The target is a protein annotated as a multidrug transporter, with this sequence: MNKLLVHIITGVENPSRSVLGFLVAKSAIEDGNDVTIFCAGDGVTSLHEITTSEMQGVGLGTLADHLVVLKEKGAKLYASGKSAQARGISKEQLESLGFTPATPNKLVELTFEADRVLIY

The starting binder was a 64-residue miniprotein: HPIEVDVVFDYFDVRIRVRKGKKVIENNLTVPNRGSKSDEEVREELRRRAESFVRRAVEELRRQ

Modelled complex:
């Protein structure tokens, strides 16, 4: 079992890249890996139920559907609290989707704990 | 706070931003599976989805 960190820094401005990051994370956890997702920068802009329910990548399906599987399989979900606050996404909104608000310190800690890191 | 709605159509993309005070709900709509759709069918699909997204976002922000 390998530990994978998927760091997502693209959001609604590039739906295909952003959703691909979540799809790859889903594939990894379906394979039995320990998966953590950390959304930061523009990568937090998708983190609203209305957005996730509509947001799709080309040939990649809907973000919400990937999140359902990720949550069912126990993925650890983090988002930058400062990135979210700057972009109009409250901590309560992050938590409602199962994301834990976090800091750059946490991202660095997770990076050193991971066996591999992917960035989207 | 007033609700501000920004919708920008750029060929086959629609950028939507709905804001009330500090709160933002946004998306960039595209047609992820075009298939055999004509340009007009794609634009109509995007227009319909944009209208739906804006309505849902406005309704949500009014509850907050």
């Amino acid at each position: 079992m390998n530990k994978l960190l998927v760091h997502i820094i693209t959001g609604v401005e590039n739906p295909s890249r952003s959703v691909l990051g979540f799809l790859v994370a889903k594939s990894a956890i379906e394979d039995g890996n320990d998966v953590t997702i950390f959304c930061a920068g523009d990568g937090v802009t998708s983190l609203h139920e209305i957005t996730t329910s509509e947001m799709q990548g080309v040939g990649l399906g809907t973000l919400a559907d990937h999140l359902v599987v990720l949550k069912e399989k126990g993925a650890k979900l983090y988002a930058s609290g400062k990135s979210a606050q700057a972009r109009g996404i409250s901590k309560e909104q992050l938590e409602s989707l199962g994301f834990t608000p976090a800091t750059p310190n946490k991202l660095v800690e997770l990076t050193f704990e991971a066996d591999r890191v992917l960035i989207y | 706070h007033p609700i501000e709605v920004d919708v920008v159509f750029d060929y086959f993309d629609v950028r939507i931003r709905v804001r009330k005070g500090k709160k933002v709900i946004e998306n960039n709509l595209t047609v992820p599976n075009r298939g055999s759709k004509s340009d007009e069918e794609v634009r109509e699909e995007l227009r319909r989805r944009a209208e739906s997204f804006v309505r849902r976002a406005v309704e949500e922000l009014r509850r907050q």

The site on the target combines helices and loops. Its helical part offers hydrophobic Ile50, polar Thr51 and acidic Glu54, while loops contribute Val12, His48, Gly88 and the stretch from Gln56 to Leu60. The binder began with its third strand across this surface, the following loop near target Gln56, and its helix over target Ile50 and Glu54. All structures and outcomes here are computed predictions, not measurements.

Introducing Asn28→Asp + Ala57→Val into the binder sharply lowered its predicted affinity. Asn28 had only grazed target Val12, Glu13 and Pro15, and Ala57 sat just within reach of target Ile50. The mutant could not be placed reliably. An acid near Glu13 may be repelled, and valine suits a helix less well than alanine, but neither effect was isolated.

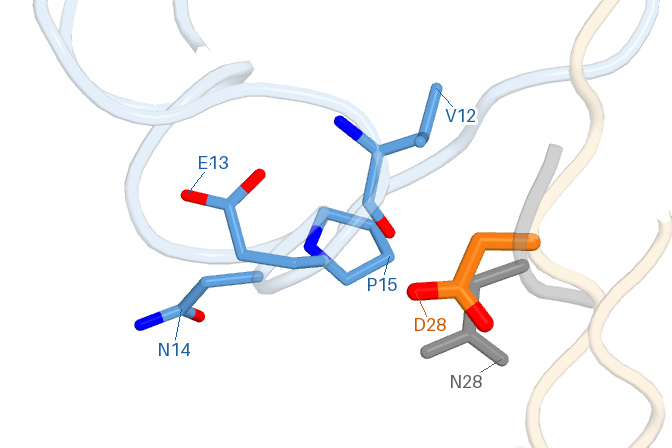
Asn28→Asp, overlaid on the earlier pose near target Val12, Glu13 and Pro15, with the old side chain gray, the new one orange and target residues blue. Throughout, dashed lines are the polar contacts of just the one model drawn; a bond that most other predictions lack is treated as absent in the text.

Grafting Lys22→Thr + Arg49→His onto the starting design greatly loosened its modelled grip, leaving no dependable binding geometry. Loop residue Lys22 had merely brushed target Gly88, whereas helical Arg49 formed a salt bridge with target Glu54. Histidine, shorter and mostly neutral, probably could not replace it.

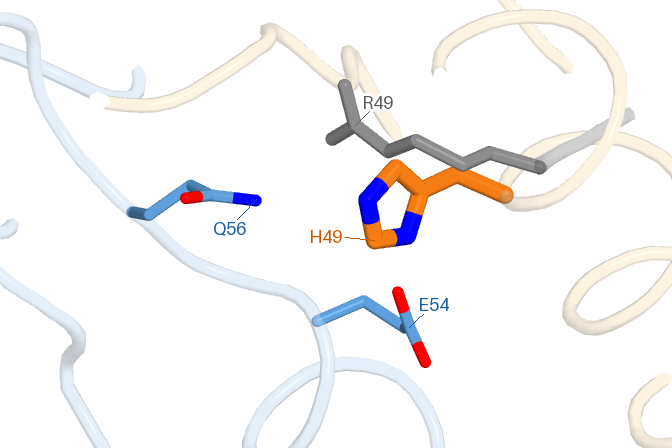
Arg49→His beside target Glu54 and Gln56.

The Ile25→Gln + Pro32→Leu mutant was predicted to bind far less strongly. Ile25 had rested against target His48 and Ile50, while Pro32 met target Gln56 and made a backbone hydrogen bond with Gly59. No convincing complex emerged, perhaps because the strand lost a hydrophobic contact or the loop lost proline's rigidity.

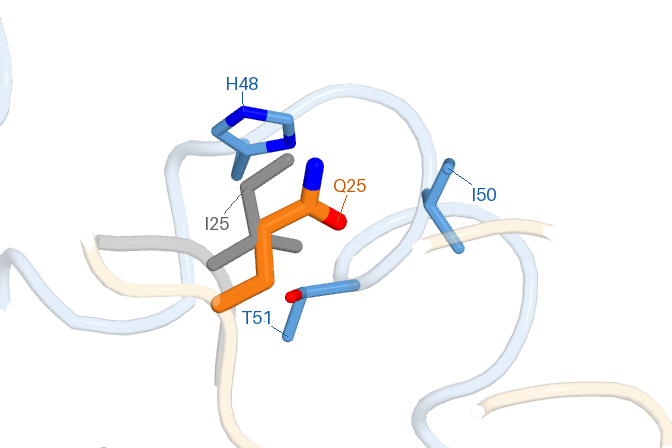
Ile25→Gln beside target His48, Ile50 and Thr51.

The computed effect of Ile25→Ser + Glu26→Asp was strongly unfavorable, and the mutant's placement was uncertain. Glu26 had lain against target Val12 and Thr45, its backbone hydrogen-bonded to Thr51. Shortening both it and Ile25 plausibly removed much of the strand's packing surface.

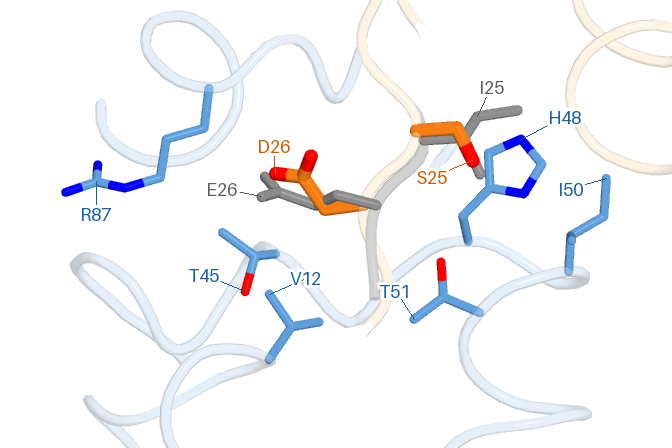
Ile25→Ser + Glu26→Asp, overlaid on the earlier pose near target Val12, Thr45, His48 and Ile50.

The mutations Lys22→Thr + Asn27→Ala boosted predicted affinity, and this became the best design so far. Thr22 stayed at the fringe of target Gly88. On the strand, Ala27 exchanged asparagine's packing against target Thr51 for light contact with Val12, Thr51 and Glu54. Binder Arg56 traded its hydrogen bond to target Ser53 for a salt bridge with Glu54, while binder Phe53 lost its packing on target Thr51 and Pro32 its bond to target Gly59. The smaller alanine may have let the interface resettle, though neither mutation was tested alone. Since Thr22 was tolerated here, Arg49→His looks the likelier cause of the earlier loss.

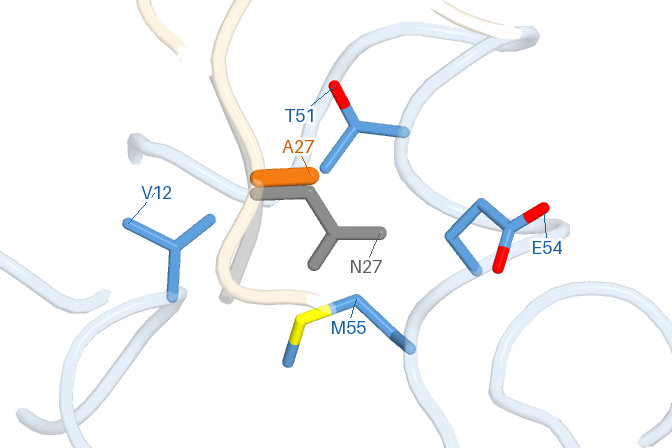
Asn27→Ala among target Val12, Thr51, Glu54 and Met55.

Introducing Arg15→Phe + Pro32→Leu into this new design lowered its expected affinity. Phe15, on the second strand, packed against target Val12, which arginine had hardly reached, and binder Asn28 gained contacts with target Val12 and Pro15. However, proline had covered target Gln56, Gly57 and Val58, and leucine kept only Val58. The loop's loss may have outweighed the gains.

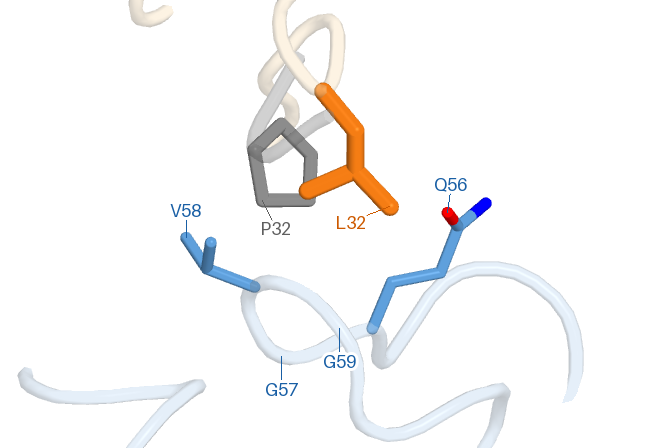
Pro32→Leu beside target Gln56 through Gly59.

Adding Lys23→His + Arg56→Met to the best design so far severely weakened its modelled hold, and no trustworthy pose remained. Lys23 had been marginal, near target Gly88, but Arg56 both leaned on target Ile50 and paired with Glu54. Methionine can mimic arginine's hydrocarbon stem but not its charge, making it the likelier culprit.

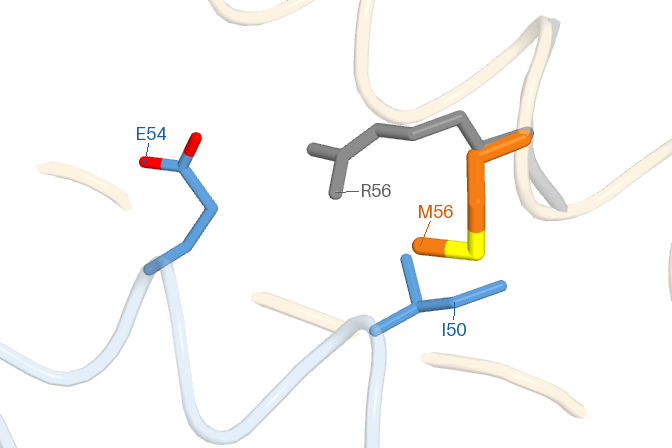
Arg56→Met, overlaid on the earlier pose near target Ile50 and Glu54.

The Glu26→Asp + Leu29→Phe mutant was expected to bind much more weakly and could not be positioned with confidence. Aspartate keeps glutamate's charge but may be too short to pack against target Val12 and Thr45. Equally, a phenyl ring may not fit where Leu29 had lain against target Glu54.

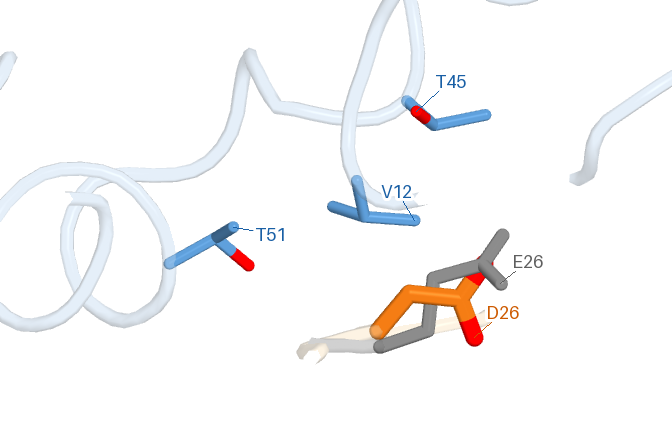
Glu26→Asp beside target Val12, Thr45 and Thr51.

For Ile25→Val + Leu29→Ile, the predicted effect was unfavorable. Val25 still met target His48 and Ile50, and Ile29 still met target Glu54, so the contacts do not explain the decline. Even conservative mutations change size or branching, which may alter how snugly a strand fits.

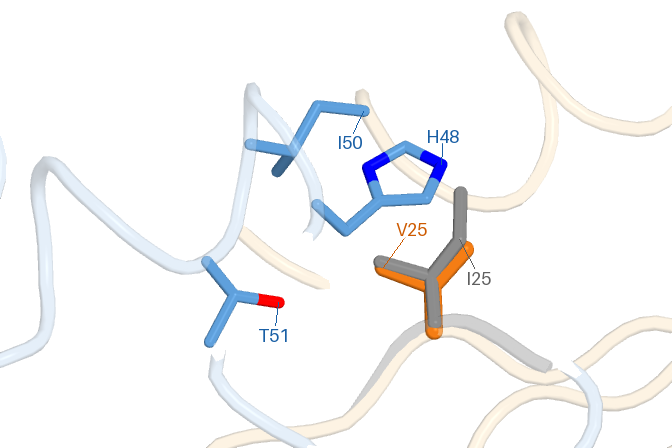
Ile25→Val beside target His48, Ile50 and Thr51.

The mutations Val24→Met + Glu26→Lys badly compromised computed affinity. The strand kept its backbone hydrogen bonds to target Gly88 and Thr51, and Asn28 gained packing on target Pro15. Yet Met24 lost valine's packing against Gly88, and Lys26 retained target Val12 but not Thr45. Backbone bonds apparently could not make up for poorer side-chain fit or the reversed charge.

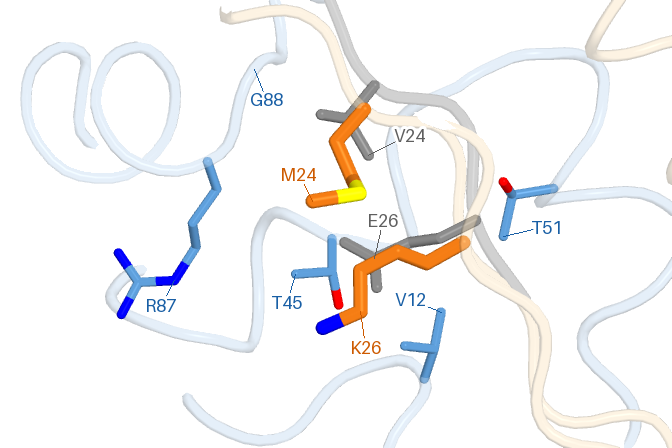
Val24→Met + Glu26→Lys near target Val12, Thr45, Thr51 and Gly88.

Introducing Thr22→Glu + Asn28→Phe reduced predicted affinity. Position 22 remained barely in contact with target Gly88, while Phe28 turned asparagine's glancing contacts into packing on target Val12 and Pro15. Nothing in these contacts accounts for the drop, a reminder that added packing need not improve a design.

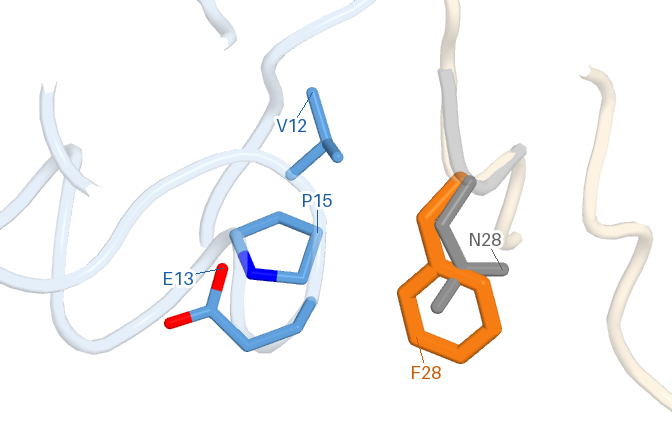
Asn28→Phe beside target Val12, Glu13 and Pro15.

Grafting Arg49→Asn + Phe53→Val onto the best design so far drastically loosened its predicted grip, leaving the complex poorly defined. The helix gave up both the charge that paired with target Glu54 and the aromatic ring that spanned target Ile50 and Glu54. Either loss could be responsible.

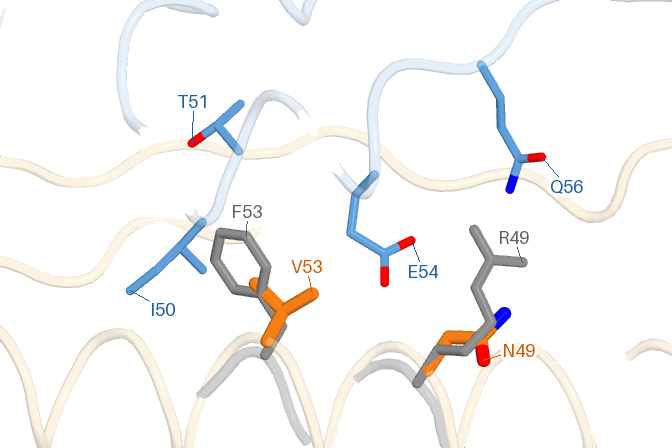
Arg49→Asn + Phe53→Val, overlaid on the earlier pose near target Ile50, Thr51, Glu54 and Gln56.

The Asn28→Asp + Val31→Arg mutant was modelled as binding less strongly. Asp28, like asparagine, only skimmed target Val12, Glu13 and Pro15, and neither residue at loop position 31 engaged the target steadily. Packing on target Gln56 passed from binder Pro32 to Thr30. A shifted loop or repulsion from Glu13 could explain the result.

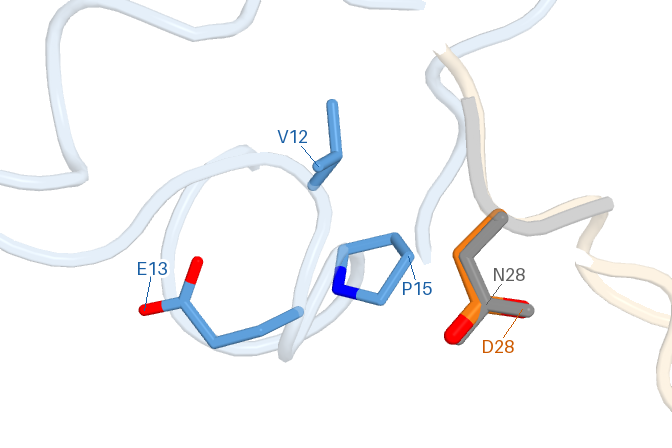
Asn28→Asp beside target Val12, Glu13 and Pro15.

The computed effect of Val24→Arg + Arg56→Leu was highly unfavorable, and the binder found no reliable position on the target. Val24 had nestled against target Gly88, their backbones hydrogen-bonded, and a long, charged arginine may not suit so close an approach. On the helix, leucine might still cover target Ile50 but could not pair with Glu54. Either mutation, or both, may have done the damage.

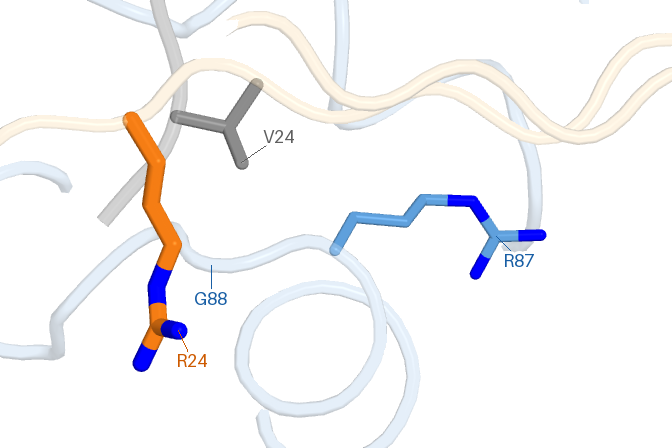
Val24→Arg beside target Arg87 and Gly88.

The mutations Asn28→Ser + Glu60→Lys compromised predicted affinity. Ser28 gained a hydrogen bond to the backbone of target Val12, and the backbone of binder Val24 gained one to target His48. On the helix, Lys60 formed a salt bridge with target Glu49 and a hydrogen bond with Gln93, but abandoned glutamate's packing on target Ile50. Polar bonds compete with water, so they may have been worth less than the cover on Ile50.

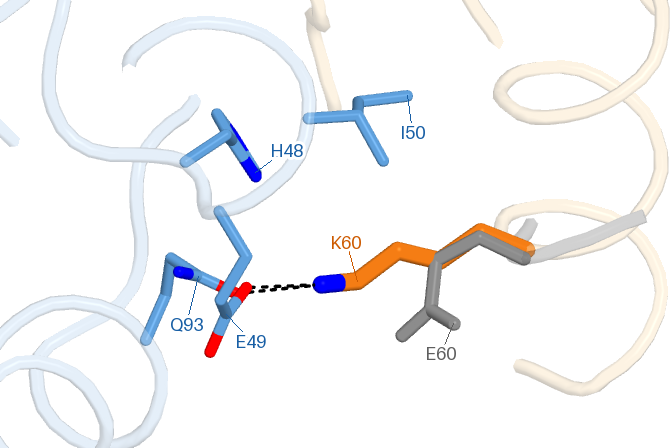
Glu60→Lys near target His48, Glu49, Ile50 and Gln93.

Introducing Ile25→Tyr + Glu26→Lys steeply lowered expected affinity, and the arrangement of the complex became uncertain. Tyrosine may be too bulky where isoleucine had met target His48 and Ile50, and lysine again reversed the charge beside target Val12 and Thr45. Both positions had figured in earlier losses, suggesting that this part of the strand tolerates little change.

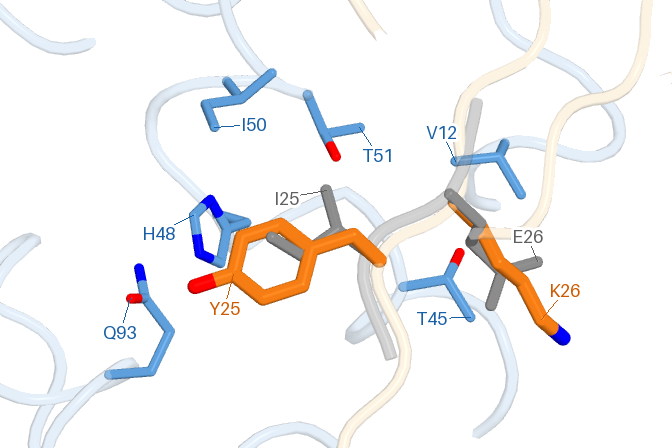
Ile25→Tyr + Glu26→Lys, overlaid on the earlier pose near target Val12, Thr45, His48 and Ile50.

Grafting Thr30→Ser + Asn33→Asp onto the best design so far improved its modelled grip, and both loop mutations were carried forward. Ser30, like threonine, only brushed target Gln56. Asp33 kept asparagine's hydrogen bond to the backbone of target Gly59 and added packing against Val58. A better-seated loop could explain the gain, though the two mutations were not separated. Binder Arg56 lost its salt bridge with target Glu54, so that particular pairing appeared dispensable.

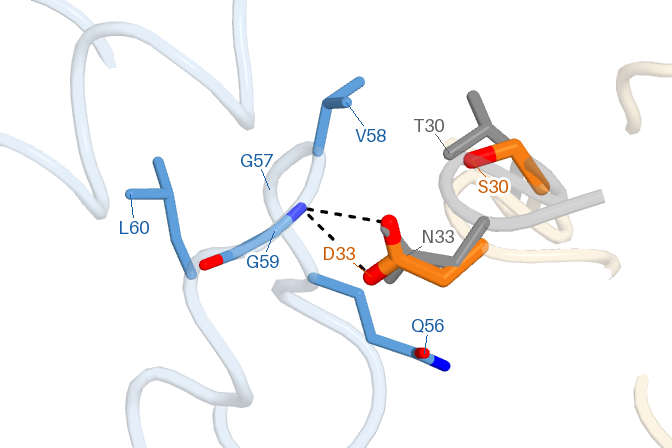
Thr30→Ser + Asn33→Asp beside target Gln56 through Leu60.

The Val24→Asn + Pro32→Ser mutant was predicted to bind far less strongly than this new design. Asn24 kept the backbone bond to target Gly88 and added a hydrogen bond to the backbone of Arg87, but lost valine's packing. Ser32 replaced proline's cover of target Gln56, Gly57 and Val58 with a hydrogen bond to Gln56, and binder Asp33 lost its bond to target Gly59. Trading packing for polar contacts again seemed a poor exchange.

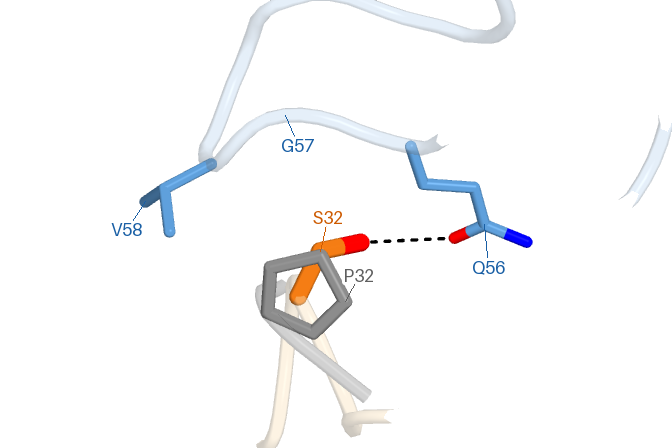
Pro32→Ser beside target Gln56, Gly57 and Val58.

For Asn28→Lys + Arg49→Ser, the computed effect was strongly unfavorable. Asn28 had by now settled against target Val12 and hydrogen-bonded to its backbone, whereas Lys28 bonded to the backbone of target Glu13 and leaned on Pro15. Ser49 made no steady contact in place of arginine's salt bridge. Binder Arg56 re-engaged target Glu54, but the binder's loop lost Pro32's packing on target Gly57 and Val58 and Asp33's bond to Gly59. As with histidine and asparagine at position 49, losing arginine's reach and charge was a likely cause.

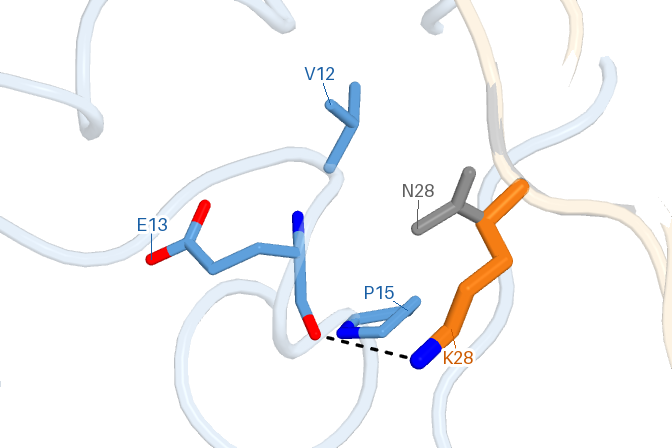
Asn28→Lys beside target Val12, Glu13 and Pro15.

The best design overall carried Lys22→Thr + Asn27→Ala + Thr30→Ser + Asn33→Asp. It was predicted to bind far better than the starting design, with a confidently modelled interface, and had this sequence: HPIEVDVVFDYFDVRIRVRKGTKVIEANLSVPDRGSKSDEEVREELRRRAESFVRRAVEELRRQ

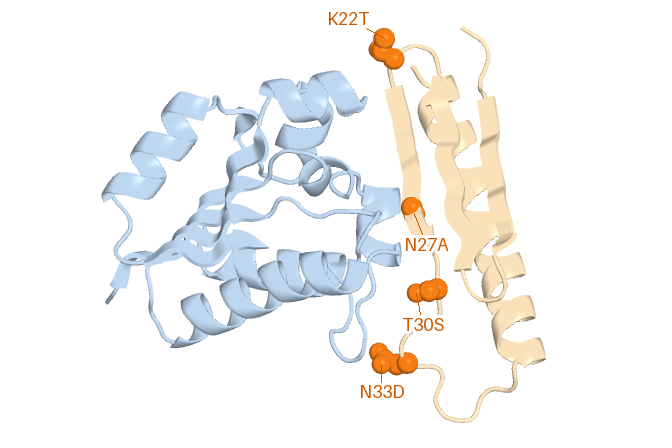
The whole final complex, with the target pale blue, the binder pale orange and the side chains that differ from the start as orange spheres.

The predictions favor a binder whose third strand makes backbone hydrogen bonds to target Gly88 and Thr51 and supports them with closely fitting side chains. That means compact, hydrophobic Val24 against target Gly88, Ile25 against target His48 and Ile50, a full-length Glu26 against target Val12 and Thr45, and Leu29 against target Glu54, with a small residue at 27 and asparagine at 28. In the binder's loop, they favor rigid Pro32 over target Gln56 to Val58, accompanied by Ser30 and Asp33. On its helix, they favor the long, positive Arg49 paired with target Glu54, and aromatic Phe53 with the long side chains of Arg56 and Glu60 around target Ile50.

Because mutations came in pairs, these preferences remain inferences. The predictions argue against polar or bulky replacements at binder positions 24 and 25, a shorter or positive side chain at 26, and removal of Pro32, Arg49 or Arg56. Above all, they disfavor giving up established packing for new surface hydrogen bonds or salt bridges.